Interviewer: What is the target, and where does the binder sit?

Designer: It is a response regulator receiver domain-containing protein from Tahibacter. The binder, a nanobody, sits across helices and loops that mix aromatic, polar and charged side chains. All structures and binding effects discussed here are inferred by computation, not observed in experiments.

Interviewer: The target sequence is: MNQADVWSGGKAVVVDDNAASAFLLADFLRMIGHRADVLASAQLDVLVDAILAKEPDLVFLDLMLGQLSGHDVARVLRERGCEAYLVAVTGWGEPDDQKFSLDVGFDEHWTKPLDTSRVEVFMREKPRRSSKAAA

The starting nanobody, numbered sequentially rather than by an antibody scheme, is: DVQLQASGGGSVQAGGSLRLSCVASQNLPLSALLGWYRQVPGSQRERVALISGGYPSYAGSVEGRFTISRDNAKNSIYLQMNNLKPEDSAVYYCRAPGYGDYWGQGTQVTVSS

Predicted structure:
Amino acid sequence: MNQADVWSGGKAVVVDDNAASAFLLADFLRMIGHRADVLASAQLDVLVDAILAKEPDLVFLDLMLGQLSGHDVARVLRERGCEAYLVAVTGWGEPDDQKFSLDVGFDEHWTKPLDTSRVEVFMREKPRRSSKAAA
Amino acid sequence: DVQLQASGGGSVQAGGSLRLSCVASQNLPLSALLGWYRQVPGSQRERVALISGGYPSYAGSVEGRFTISRDNAKNSIYLQMNNLKPEDSAVYYCRAPGYGDYWGQGTQVTVSS
Repeated sequence: MNQADVWSGGKAVVVDDNAASAFLLADFLRMIGHRADVLASAQLDVLVDAILAKEPDLVFLDLMLGQLSGHDVARVLRERGCEAYLVAVTGWGEPDDQKFSLDVGFDEHWTKPLDTSRVEVFMREKPRRSSKAAA
Repeated sequence: DVQLQASGGGSVQAGGSLRLSCVASQNLPLSALLGWYRQVPGSQRERVALISGGYPSYAGSVEGRFTISRDNAKNSIYLQMNNLKPEDSAVYYCRAPGYGDYWGQGTQVTVSS
């Protein structure tokens, strides 16, 4: 891949109530040339406000945030006009339904563990929201 | 594995109503995805209705006729089924996707014309 074609300088937000996982992903995103913020809150409106204030290009959003559903966060973000690319992140023993995630406003649905090579390939181009359904 | 026990099935004439209930074996967080599936003998289980937090989603064949709801104090979800049709006849199961592979016995719904 030509170095000049690789996206950098994007604004990412990572939302996960597991601080170690969140900081590892954020650190990796910074290493490959992006800005990344880690956010967490148990309160829906507080978390949504914090995400919107960052004006992100994309959000990695865990579907289980303690008692708070990442599905509700995504729905409210879209209702407030958020245009960030939203990636649902789930693991074993957590919500795992791609269609439901897309229906509430996510652009993609990823199952843990998040391979750094997959993240790096994904981040090569600025993700763009599309009317095309994920196939 | 979380086990969910479905109940409330029965026989009803077309156009009738039934309300299914499901109780989880342990407390689930509000973030859990919960829902109803159904199976006709010889076919795969199909998704009927799911809910996560306050957001429900329905299969097209039941939208407008069925309503999923959740009572967190009772660790339960419900399926209100109105205007039932013979094609709604099936064994209904409740499940929390991602919380194991237990389906249980389900509850039979039989709709006669």

Each candidate is compared with the reference, the best design so far. What does L33->F do?

Designer: Predicted binding is reduced. Binder L33, in CDR1, rests against target P95, D97 and F100. With phenylalanine there is no reliable placement, so I can only infer that the larger, rigid ring fits this space poorly.

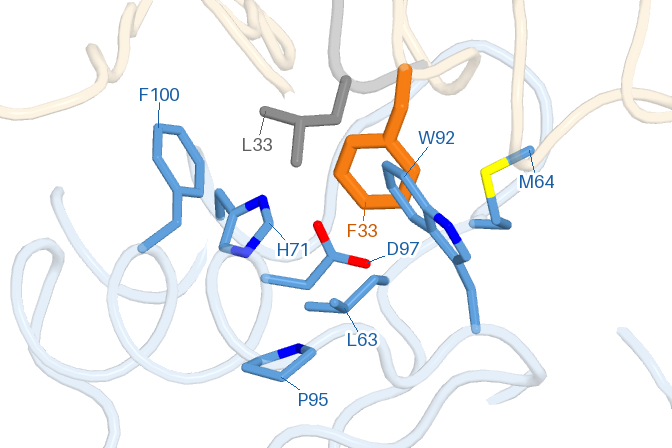
L33->F near target H71, W92, P95, D97 and F100, with the old side chain gray, the new one orange and target residues blue. Dashes in these pictures mark polar contacts in a single prediction; the discussion ignores those that don't recur across predictions.

Interviewer: And Y55->R, in CDR2?

Designer: Predicted affinity decreases. The tyrosine lies against target R75, F100 and V104, while the arginine variant has no dependable pose. Trading an aromatic ring for a positive charge beside R75 may both cost packing and add repulsion.

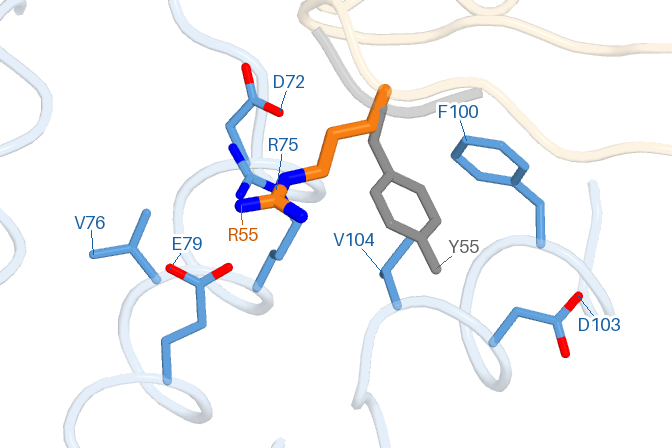
Y55->R laid onto the earlier pose, near target R75, F100 and V104.

Interviewer: What about L30->E, in CDR1?

Designer: It reduces predicted binding. Binder L30 hydrogen-bonds to target Q67 through its backbone, which glutamate could also do, yet the variant's placement is uncertain. The contacts do not explain this result.

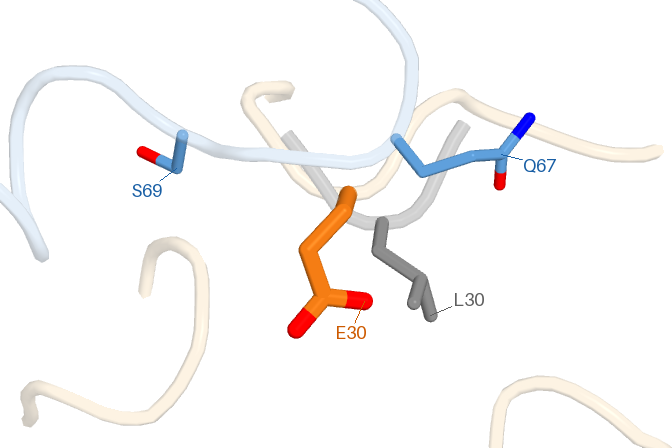
L30->E beside target Q67 and S69.

Interviewer: How does S57->F fare?

Designer: Predicted affinity decreases. The small CDR2 serine sits against target F100. Phenylalanine could in principle stack there, but no convincing complex emerges, perhaps because there is too little room for another ring.

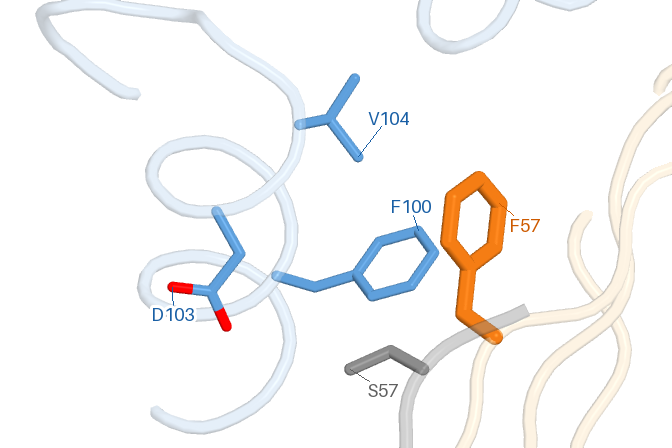
S57->F with target F100, D103 and V104.

Interviewer: And S31->L?

Designer: Predicted binding is reduced, so the starting design remains the reference. In CDR1, S31 touches target M64 and S69 and hydrogen-bonds to the backbone of target G66. Leucine is bulkier and lacks a hydroxyl, which may be why this variant cannot be placed reliably.

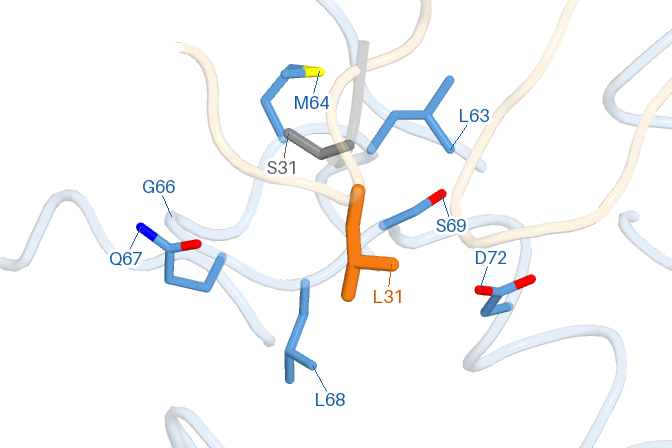
S31->L among target M64, G66, Q67 and S69.

Interviewer: What happens with P56->A + G98->A + D101->V?

Designer: Predicted affinity increases greatly, and this becomes the reference. In CDR2, P56 only grazes target F100, and its alanine has no lasting contact. In CDR3, G98 shares a backbone hydrogen bond with target G93, whereas A98 just brushes target W92. Binder position 101 makes no steady contact either way. These contacts do not explain the gain. Altered loop shape is possible, but no single replacement can take the credit.

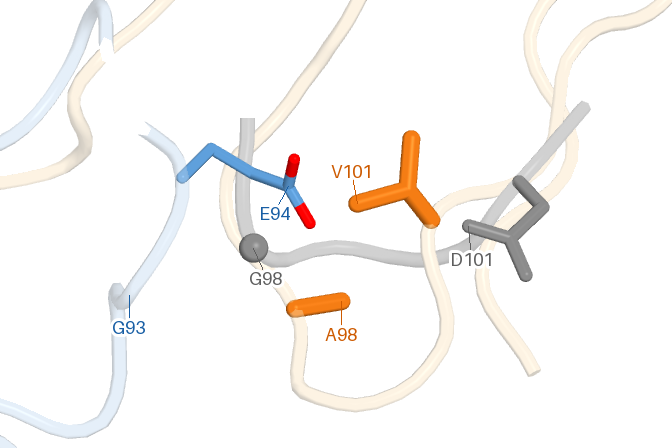
G98->A + D101->V with target G93 and E94.

Interviewer: From there, what does Y99->H do?

Designer: Predicted binding is improved, and the replacement is carried forward. Neither the reference's tyrosine nor the new histidine holds a steady target contact at this CDR3 position. Elsewhere, binder framework R47 is no longer close to target K99. Separating those positive charges may help, though the effect would be indirect.

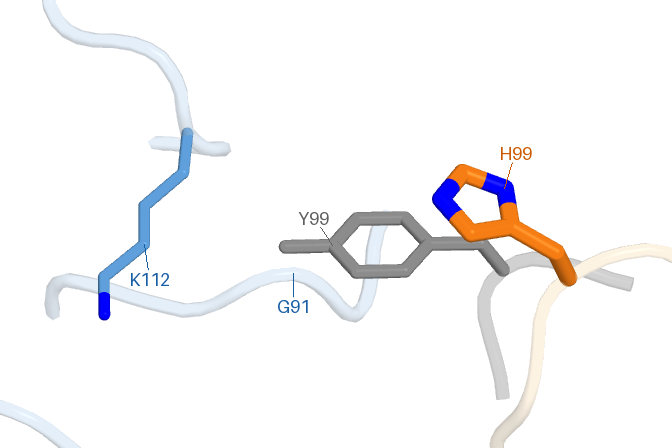
Y99->H with target G91 and K112.

Interviewer: What about L33->I?

Designer: Predicted affinity decreases. In the reference, L33 touches target W92, D97 and F100. Isoleucine keeps D97 and F100 but exchanges W92 for H71. Although binder P29 picks up W92, the hydrogen bonds from binder L30 to target Q67 and from binder S31 to target G66 disappear, as does binder R47's contact with target D96. Branching nearer the backbone may nudge CDR1 out of position.

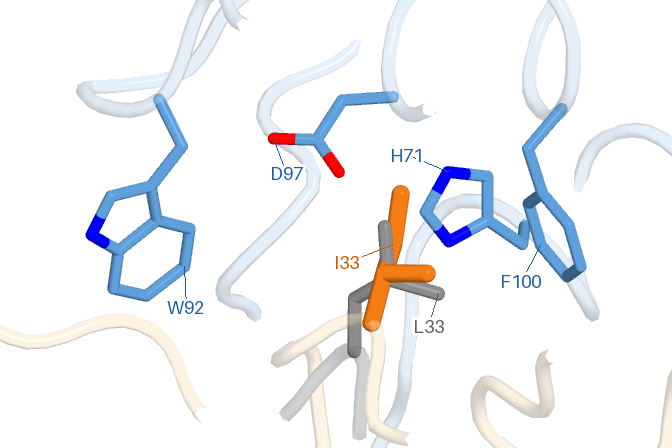
L33->I among target H71, W92, D97 and F100.

Interviewer: And I51->Y + G53->A + S57->L, all in CDR2?

Designer: Predicted binding is sharply reduced. In the reference, I51 skims target F100, G53 lightly touches target S69 and D72, and S57 rests on F100. All three grow, and the variant has no trustworthy pose. Crowding is plausible, but the blame cannot be divided.

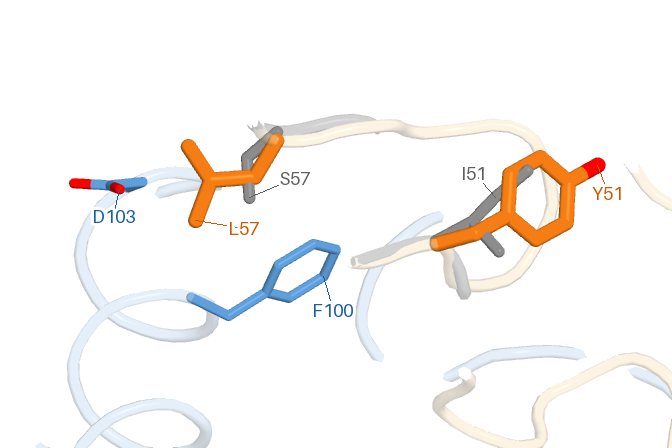
I51->Y + S57->L laid onto the earlier pose, near target F100 and D103.

Interviewer: How does S52->Y fare?

Designer: There is a large decrease in predicted affinity. This CDR2 serine hydrogen-bonds to target S69 and H71 while nestling against H71 and F100. With tyrosine, the binding arrangement is uncertain. Its hydroxyl sits at the far end of a large ring, probably too far out to make the same bonds.

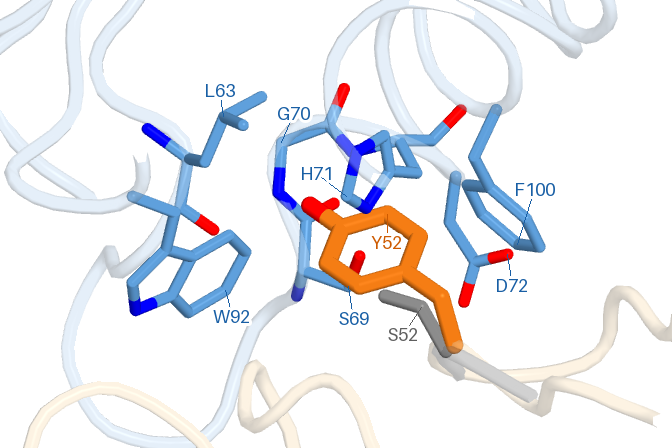
S52->Y laid onto the earlier pose, among target S69, H71, D72 and F100.

Interviewer: What comes of L30->F + S31->V + S57->G?

Designer: Predicted binding is greatly reduced, and the nanobody shifts on the target. Binder L30 both touches and hydrogen-bonds to target Q67, while F30 has no steady contact. V31 touches Q67 instead of the serine's partners, target M64, S69 and G66, and G57 hardly reaches target F100. Binder L33 also loses target W92, and framework Y37 and R47 lose target D96. Disturbed CDR1 anchoring may contribute, though the replacements are not separated here.

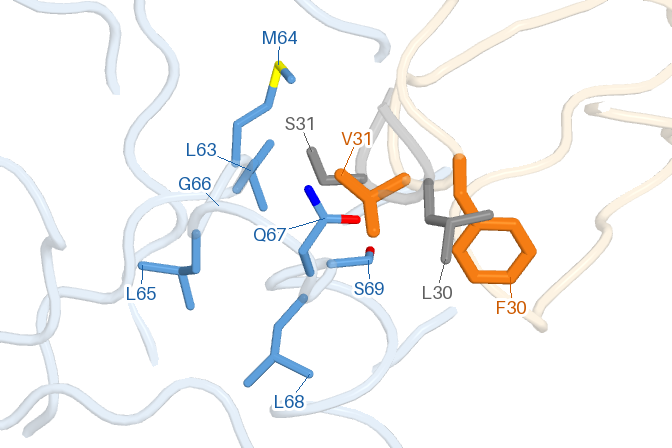
L30->F + S31->V beside target M64, G66, Q67 and S69.

Interviewer: And P97->A, in CDR3?

Designer: Predicted affinity increases, making this the reference. Both residues lie against target W92, so the differences appear elsewhere. Binder A98 gains a backbone hydrogen bond to W92, and binder H99 now touches target M64, although binder Y37 loses its hydrogen bond to target D96. Proline restricts the backbone, and removing it may let CDR3 settle against the target.

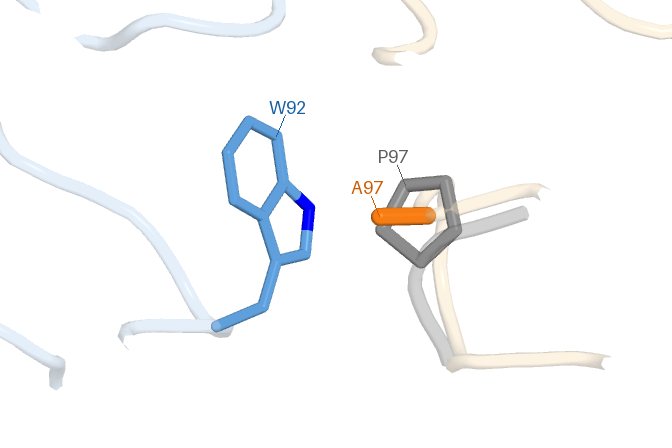
P97->A beside target W92.

Interviewer: What does L30->Y + G53->A + R95->S do?

Designer: It greatly reduces predicted binding. In the reference, L30 holds target Q67, G53 grazes target S69 and D72, and R95 in CDR3 forms a salt bridge with target D97. The variant cannot be positioned with confidence. Serine cannot supply that charge pair, which is a plausible cost, but the other two replacements may matter too.

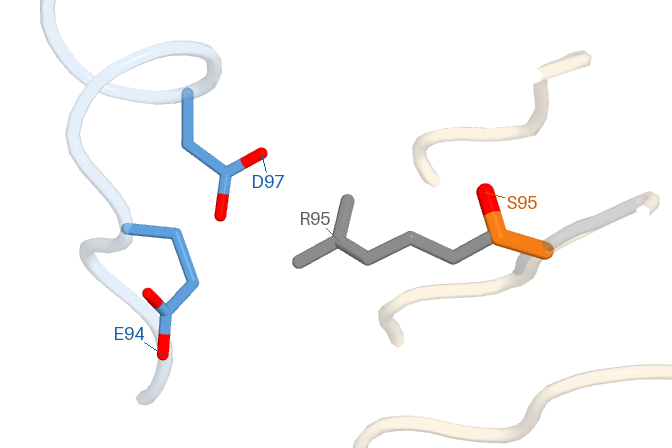
R95->S laid onto the earlier pose, near target E94 and D97.

Interviewer: What about binder A97->R?

Designer: Predicted binding is essentially unchanged, so the reference keeps alanine. Arginine retains the contact with target W92 and adds a salt bridge to target D97. Binder Y37 gains packing and a hydrogen bond with target D96, and binder Y55 reaches target D103. However, D96 loses its salt bridge with binder R47 and its contact with binder L50. The gains and losses may simply cancel.

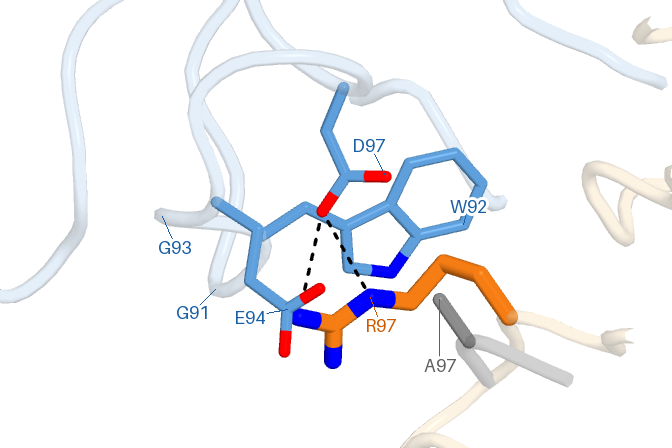
A97->R with target W92, E94 and D97.

Interviewer: And S52->V?

Designer: Predicted affinity decreases steeply. Valine still touches target H71 and F100 but cannot make the serine's hydrogen bonds to target S69 and H71. Binder G54 also loses its backbone bond to target D72, binder H99 leaves target M64, and binder R47 again approaches target K99. Together with the tyrosine result, this suggests that the position needs a hydroxyl on a short side chain.

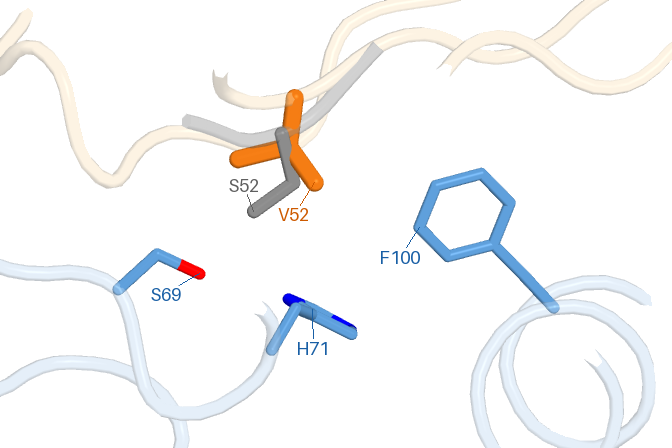
S52->V among target S69, H71 and F100.

Interviewer: Which design comes out best overall?

Designer: The one carrying P56->A + P97->A + G98->A + Y99->H + D101->V. Its predicted binding is greatly improved over the start, and its interface is modelled with confidence.

Its sequence is: DVQLQASGGGSVQAGGSLRLSCVASQNLPLSALLGWYRQVPGSQRERVALISGGYASYAGSVEGRFTISRDNAKNSIYLQMNNLKPEDSAVYYCRAAAHGVYWGQGTQVTVSS

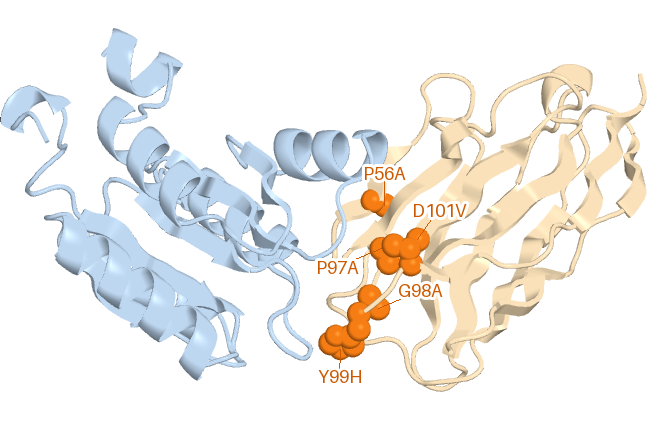
The whole final complex, with the target pale blue, the binder pale orange and side chains that differ from the start as orange spheres.

Interviewer: So what does this target want from a binder?

Designer: The predictions favor small hydrogen-bonding side chains at binder positions 31 and 52, where serines engage target G66, S69 and H71. Backbone bonds from binder L30 to target Q67 and from binder G54 to target D72 support them. Around target F100, they favor leucine at binder position 33, the aromatic Y55 and the small S57, with L50 alongside. The acidic target residues D96 and D97 pair with binder R47 and R95, though neither arginine is tested alone.

In CDR3, they favor a loop lying against target W92 and M64, with alanine or arginine over proline at 97 and histidine over tyrosine at 99. Binder A56, A98 and V101 are supported only as a group.

The predictions argue against added bulk at 31, 52 or 57, losing the hydroxyl at 52, phenylalanine or isoleucine at 33, glutamate at 30 and arginine at 55. They also suggest that a new salt bridge may bring little when an existing one is lost with it.